# Recognizing a mixed acidic and aromatic surface on a PadR protein

A surface that sets aromatic rings among carboxylates poses a double problem. A partner has to cover the rings with nonpolar groups of the right shape, while leaving the charges beside them either solvated or paired. The target here, a bacterial protein containing the N-terminal domain of the transcription regulator PadR, offered such a surface to a helical minibinder of 67 residues.

Target sequence: MEPCILLLLSKGPSHGYGLLDDLEKQCGETPDVGNLYRTLRRMEKDGWVSSNWGTGENGPKKRVYELTDDGKEFLHSWAGGLEKNKELIDRFLEGFKKQFGREGDK

Starting binder: SRYFRKNAEYAERKLREVDDFIRRNRLGGLARAFLSYLERQLAEAKDLDDIGAVASLAYFFLKFASQ

Computed backbone of the complex, before any changes:
Amino acid sequence: MEPCILLLLSKGPSHGYGLLDDLEKQCGETPDVGNLYRTLRRMEKDGWVSSNWGTGENGPKKRVYELTDDGKEFLHSWAGGLEKNKELIDRFLEGFKKQFGREGDK
Amino acid sequence: SRYFRKNAEYAERKLREVDDFIRRNRLGGLARAFLSYLERQLAEAKDLDDIGAVASLAYFFLKFASQ
């Protein structure tokens, strides 16, 4: 959940219901509301995100979340780490292609 | 750097969660070897991407093992 929250907030500030919907639609995650807010609270305590009460346009005030500078850096660290892990997968698949695949397929 | 230490603390916390999961579920030597590998990779981490690689592996282990 945490890495997807970082990625979603990198696109702009969002409130909890927006994040809940986006987690399902864009990341295939289905957290309950309690788990989402506990995760957001922990991420705020760790300094990855910050929040403020937004101006209520059509109802009660909603807490708006956004990445901090630390959160943006953490997202990049995740992406770099995933790239290293993907390199291992690509190395395996390239070996498979050389054994069973088509020449010149790059 | 402040990012290095902060990100390493996150990774350390995730490795403790992996350890707790292994103990609670009485997982065997392969799970222990995986944890030992991640602990070594974190101890040898030289940049933020090394830490991110450890953090992501630990995170996905917990995510998939809990399903």

Every structure and effect on binding described here came from a prediction model, so each is a plausible estimate and not a measurement.

In the starting model, binder helix 1 ran past the target's acidic E2, D46, D70 and E73 and its aromatic W48 and F74. Binder helix 3 lay along the target helix that carries S77, W78, G81, K84 and N85. Each mutant was made from the working design, meaning the best one so far, and was judged against it.

## The polar edges of helices 1 and 3

The double swap R2Q/Y59F was predicted to be harmless, but brought no gain and was not kept. Glutamine on helix 1 gave up the salt bridge to target D70. Phenylalanine on helix 3 still rested against target P3 and W78 but, lacking a hydroxyl, lost the hydrogen bond to the backbone of target M1. Binder N7 also let go of target E73 and F74. These links appeared dispensable in this setting.

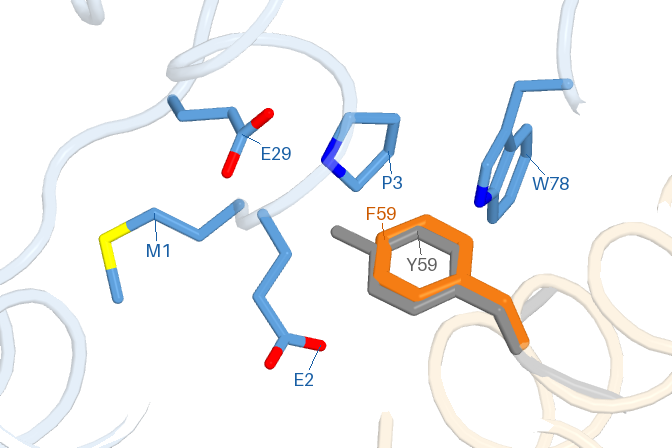
Y59F is shown with target M1, P3 and W78, the old side chain in gray, the new one in orange and the target residues in blue. Here and below, any dashes link polar atoms that lie close in one sampled model; only those that persist from model to model count as bonds in the text.

N7H left predicted affinity about where it was, and the working design stood. The asparagine, on helix 1, had hydrogen-bonded to target E73 and touched F74. Histidine spread across target W48, E73 and F74 and bonded to S77, while the backbone of binder A53 gained a bond to target N85. These gains may have been offset as binder R13 approached the like charge of target R42 and binder K6 lost its packing against target D70.

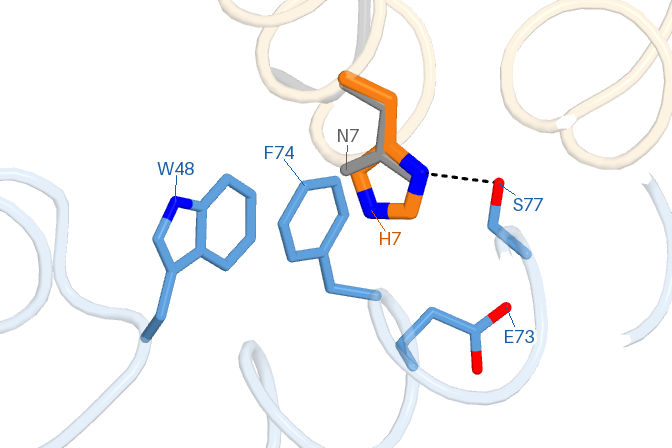
N7H is shown among target W48, E73, F74 and S77.

L48S, at the start of helix 3, was predicted to be tolerated and was not adopted. Serine replaced the leucine's packing against target E73 with a hydrogen bond, apparently an even exchange. The main-chain bond to target S77 remained.

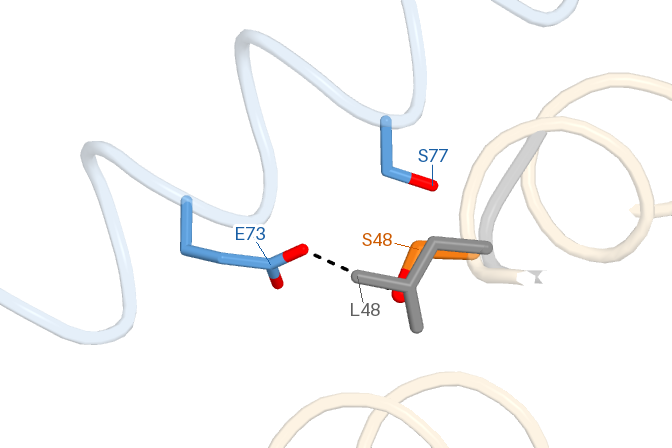
L48S is shown beside target E73 and S77.

With K6R, the modelled interface neither improved nor deteriorated, so lysine stayed on helix 1. Arginine preserved the salt bridge to target D70 and the hydrogen bond to the backbone of D46, but not the packing against W48 and D70. Elsewhere, binder Y10, A53 and A55 picked up contacts with target W48, N85 and W78, respectively. Either long cation seemed able to do the polar work.

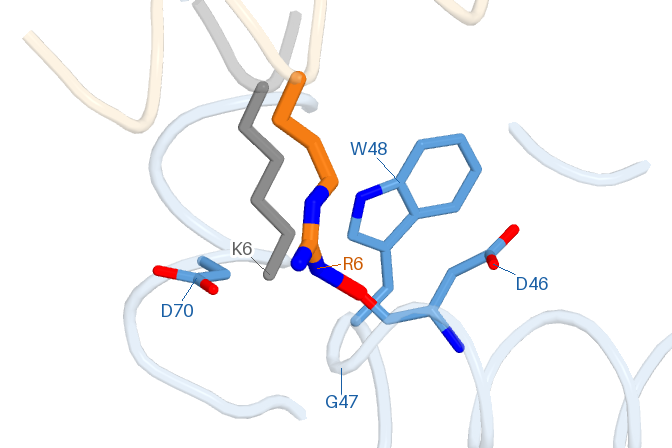
K6R is shown with target D46, G47, W48 and D70.

## The aromatic patch and its acidic border

Predicted affinity fell with Y10E/G52A, which was discarded. Binder Y10, on helix 1, had lain against target E2 and F74 and hydrogen-bonded to E2, while G52 on helix 3 had only grazed target S77 and G81. The mutant could not be placed reliably. Exchanging a ring for a carboxylate next to target E2 was a plausible cause, though the two swaps were not separated.

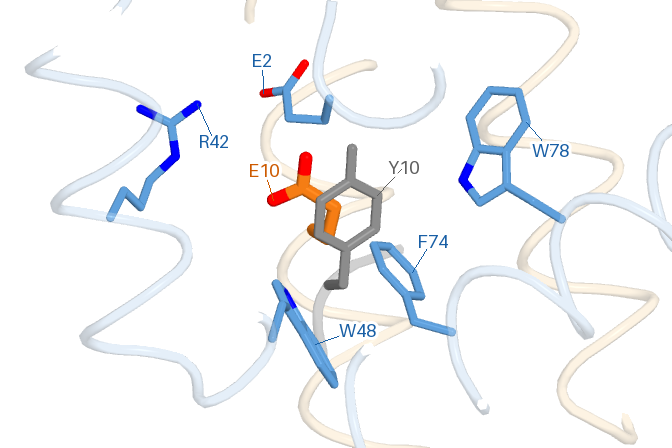
Y10E is shown with target E2, R42, W48, F74 and W78.

R2Y was superior by the score and became the working design. Near the start of helix 1, the arginine's salt bridge to target D70 gave way to a tyrosine that both hydrogen-bonded to D70 and leaned against it. Binder F60 also came into contact with target W78. An exposed ion pair competes with water and often contributes little, so a ring that covered some surface while keeping a polar bond may have been worth more.

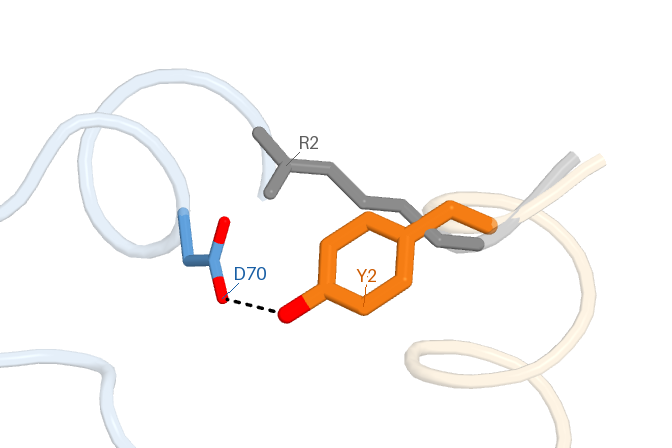
R2Y is shown next to target D70.

K6Y/L57Y was predicted to be severely damaging and was dropped. Binder K6 had joined target D70 to the backbone of D46 while lying against W48, and L57 on helix 3 had rested on target N85. No dependable arrangement emerged for the mutant. Tyrosine lacks the charge that lysine and arginine shared at position 6, but the bulkier ring at 57 could also have been responsible.

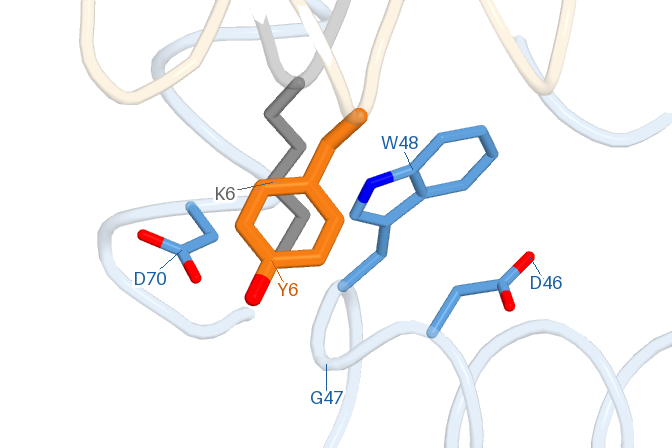
K6Y is shown with target D46, G47, W48 and D70.

The modelled interface deteriorated with L48K, and leucine was retained. Lysine kept the main-chain bond to target S77 and shifted its packing from target E73 to S77, forming no salt bridge with the nearby acid. Losing touch with E73, which serine had avoided, may have mattered, although the contacts did not settle the cause.

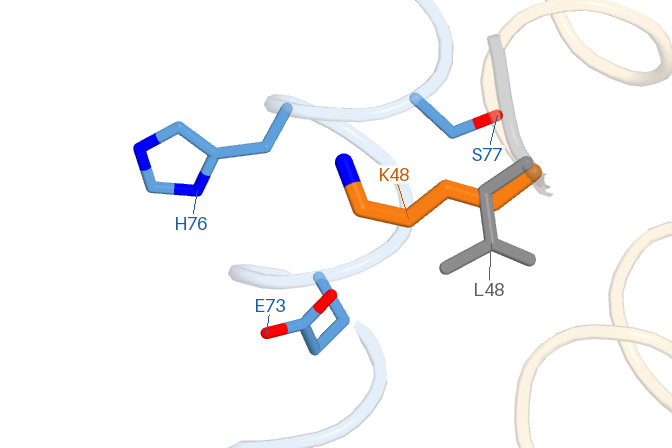
L48K is shown with target E73, H76 and S77.

E9R/G52L was predicted to be advantageous, and both swaps entered the working design. Neither residue at binder position 9 held a steady contact. At 52, glycine had offered only a backbone hydrogen bond to target S77, whereas leucine settled against F74, S77 and W78. Covering those rings was the likeliest source of the gain, though a longer-range benefit from the charge reversal at 9 could not be excluded.

Helix 1 adjusted as well. Binder Y3 gained a hydrogen bond to target D70, and binder Y10 reached target W78. Binder R13 moved its salt bridge from target D46 to E2, and binder K6 ceased to pack against target W48 and D70.

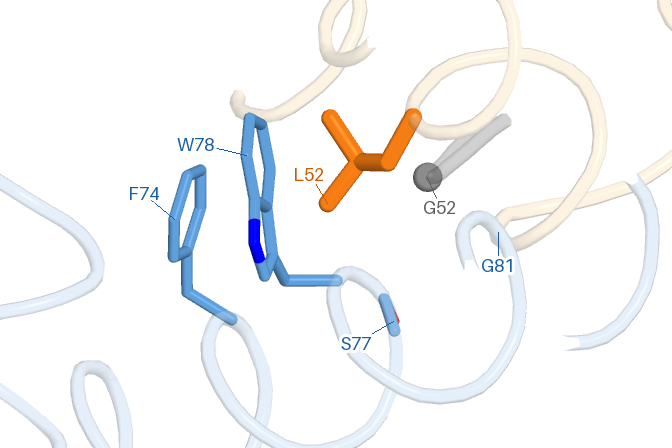
G52L is shown with target F74, S77, W78 and G81.

## Where the helices meet face to face

Predicted affinity fell sharply with A53I/L57I, which was not kept. On helix 3, A53 had sat against target G81 with its backbone bonded to N85, and binder L57 had also touched that asparagine. The mutant's placement was uncertain. A glycine lets a neighboring helix come very close, so a branched side chain opposite it may not have fitted, but the swap at 57 could have contributed.

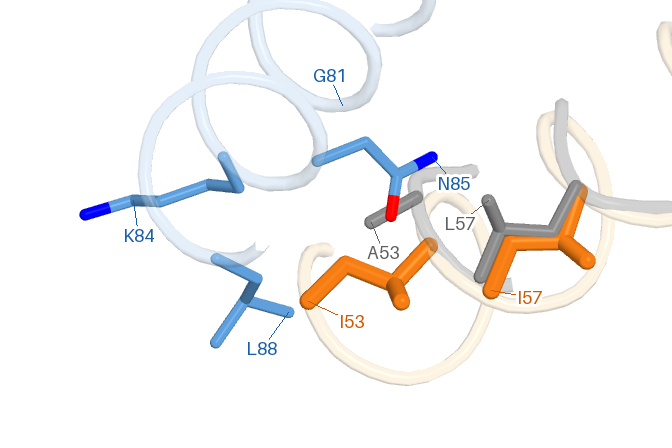
A53I and L57I are shown with target G81, K84, N85 and L88.

Y3F/Y10K was far inferior by the score and was set aside. Binder Y3 had hydrogen-bonded to target D70 and lain against D70 and E73, while binder Y10 had spanned target E2, W48, F74 and W78. No trustworthy complex was obtained. Phenylalanine removed a hydroxyl and lysine removed a broadly engaged ring. The latter seemed the greater loss, despite a charge complementary to target E2, but neither swap was tested alone.

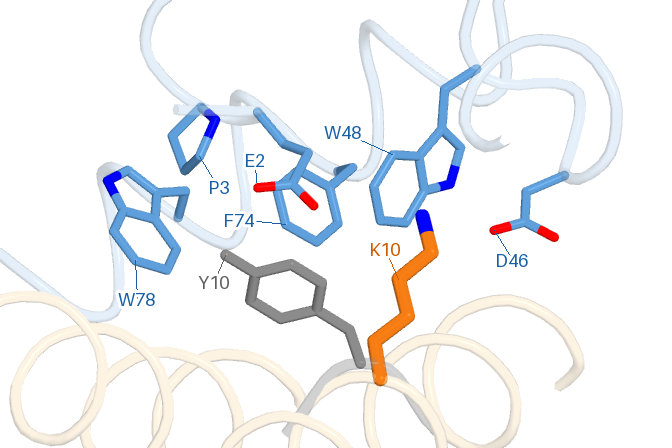
Y10K is laid onto the earlier design's pose, with target E2, W48, F74 and W78.

The modelled interface deteriorated greatly with N7Y/L52G, and the working design was unchanged. Where N7 had only brushed the target, tyrosine contacted W48, E73, F74 and S77 and hydrogen-bonded to the backbone of D70 and F74. Glycine at 52, however, surrendered the packing against target F74, S77 and W78. Among other shifts, binder Y10 left target W48 and binder R13 returned from target E2 to D46. The result fitted an important role for L52, although the tyrosine may have carried its own cost despite its new contacts.

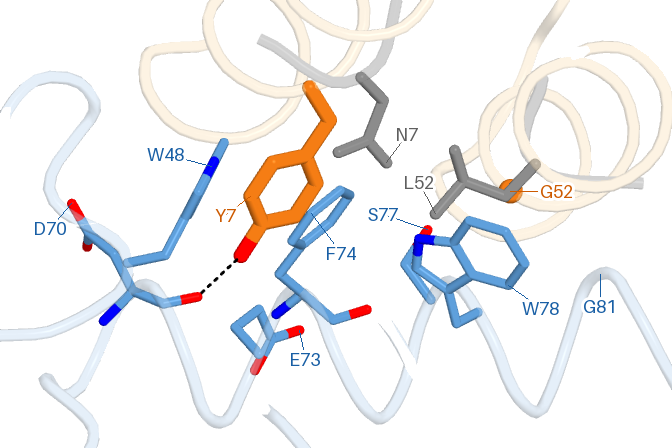
N7Y and L52G are shown with target W48, D70, E73, F74, S77 and W78.

D49N was predicted to be harmless, with no advantage to carry forward. Aspartate and asparagine both lay against target G80 and K84. The salt bridge to that lysine came from binder D50, which may explain why the charge at 49 was expendable.

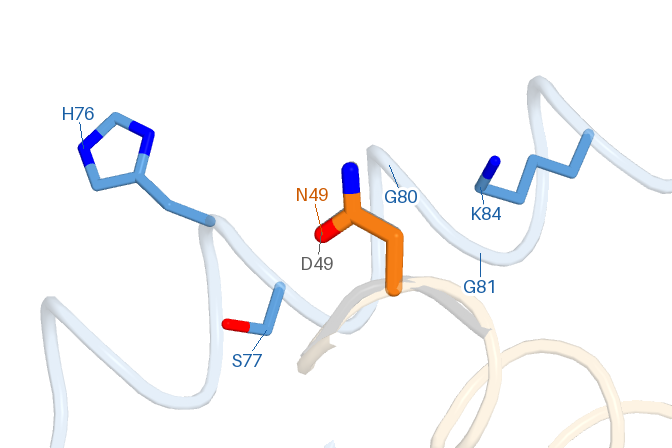
D49N is shown with target S77, G80, G81 and K84.

Y2R/A55L was predicted to be very harmful and was rejected. It removed the tyrosine that bonded to target D70 and enlarged a helix 3 alanine that had just reached target W78. The model found no convincing way to seat this mutant. Since arginine at 2 had allowed a defined complex earlier, crowding by leucine near W78 was a reasonable suspicion, on top of undoing a helpful swap.

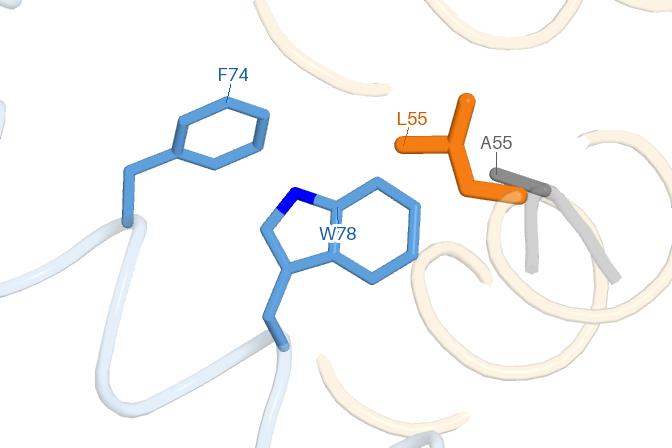
A55L is shown beside target F74 and W78.

## The flanks near target E2 and N85

R13L/K14E lowered predicted affinity steeply and was not kept. Both basic residues on helix 1 had formed salt bridges with target E2, although R13 also lay against the like-charged target R42. The mutant had no reliable bound position. Any relief of that repulsion was probably outweighed by removing the cations and bringing a carboxylate toward E2.

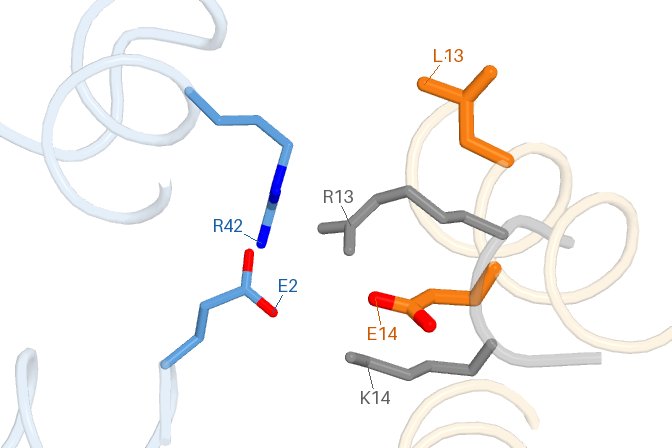
R13L and K14E are shown with target E2 and R42.

A53Y/L57F was also far inferior by the score and went no further. Aromatic rings replaced the alanine facing target G81 and the leucine on target N85, and their contacts could not be assigned with confidence. As with the isoleucines, the helices may have been too close to accept the new shapes.

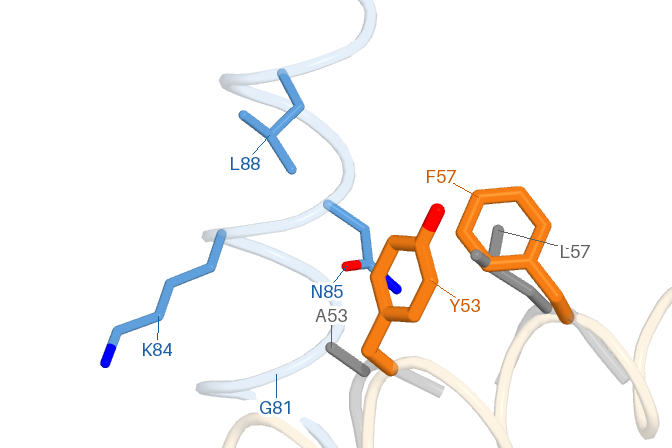
A53Y and L57F are shown with target G81, K84, N85 and L88.

Y3H/A53L was predicted to be highly damaging and was discarded. It altered both the tyrosine on target D70 and E73 and the alanine on target G81, leaving the complex poorly defined. Binder L57 was untouched this time, which strengthened the inference that position 53 needed to be small. Still, every enlargement there had come with another swap.

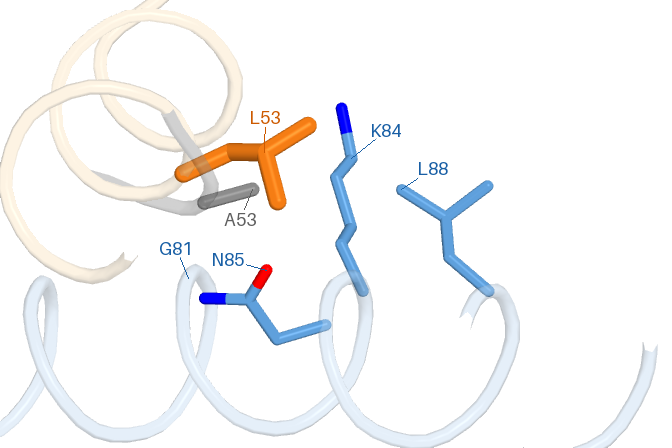
A53L is shown with target G81, K84, N85 and L88.

## The surface around target E73 and F74

Predicted affinity rose with N7H/L48N, which became the working design. Histidine turned the glancing contact of binder N7 into packing against target W48, E73 and F74. Binder L48 had by then only skimmed target S77, and asparagine likewise made light contact with E73 and S77. Binder K6 and Y59 regained target W48 and P3, respectively, and binder R13 switched from target E2 to D46. Binder Y10 lost target W48, and binder Y59 lost a hydrogen bond to target E29.

N7H alone had been neutral in the starting design. The gain may therefore have depended on the swaps adopted since, on a polar residue at the lightly engaged position 48, or on both.

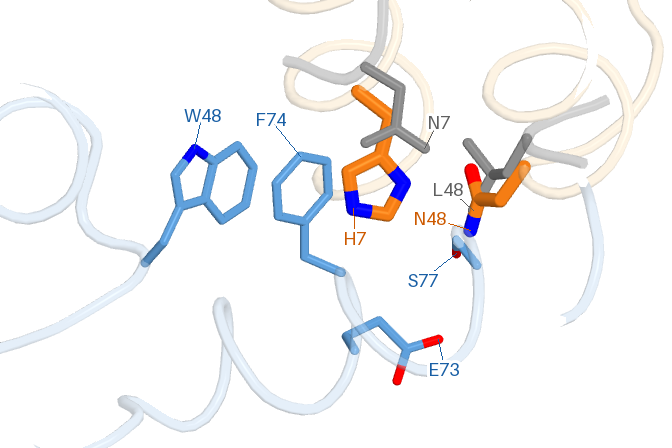
N7H and L48N are shown with target W48, E73, F74 and S77.

## The interface as a whole

The best design overall carried R2Y/N7H/E9R/L48N/G52L. It was far superior to the start by the score, and its interface was predicted with confidence.

Final binder: SYYFRKHARYAERKLREVDDFIRRNRLGGLARAFLSYLERQLAEAKDNDDILAVASLAYFFLKFASQ

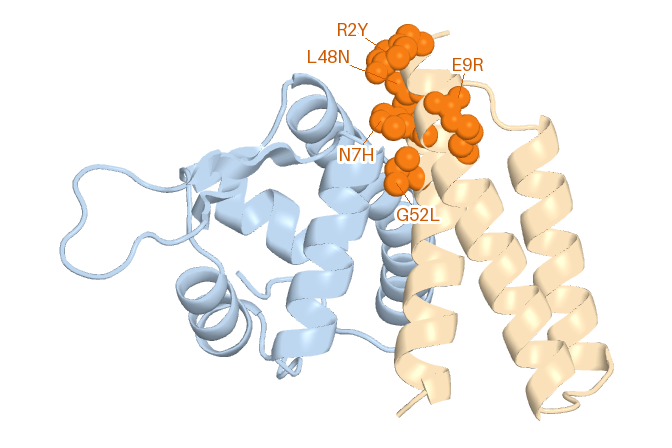
The whole final complex is shown with the target in pale blue, the binder in pale orange and the side chains that differ from the start as orange spheres.

The predictions favored a binder that covered the target's W48, F74 and W78, using leucine at 52, tyrosine at 10, histidine at 7 and an aromatic ring at 59. Around that center they favored partners for the target's acids: tyrosines at binder positions 2 and 3 for D70, lysine or arginine at 6 for D70 and the D46 backbone, and cations at 13 and 14 for D46 and E2. On helix 3, the preferred design kept a small alanine at 53 opposite target G81. Binder D50 and S56 bonded to target K84 and N85, respectively, but were never varied.

There was latitude for serine or asparagine at binder position 48 and for asparagine at 49, whereas lysine at 48 was predicted to be harmful. On the less certain evidence of paired swaps, the predictions also argued against larger residues at 53 or 55, glycine at 52, a charged residue in place of the ring at 10, and the loss of positive charge at 6, 13 and 14.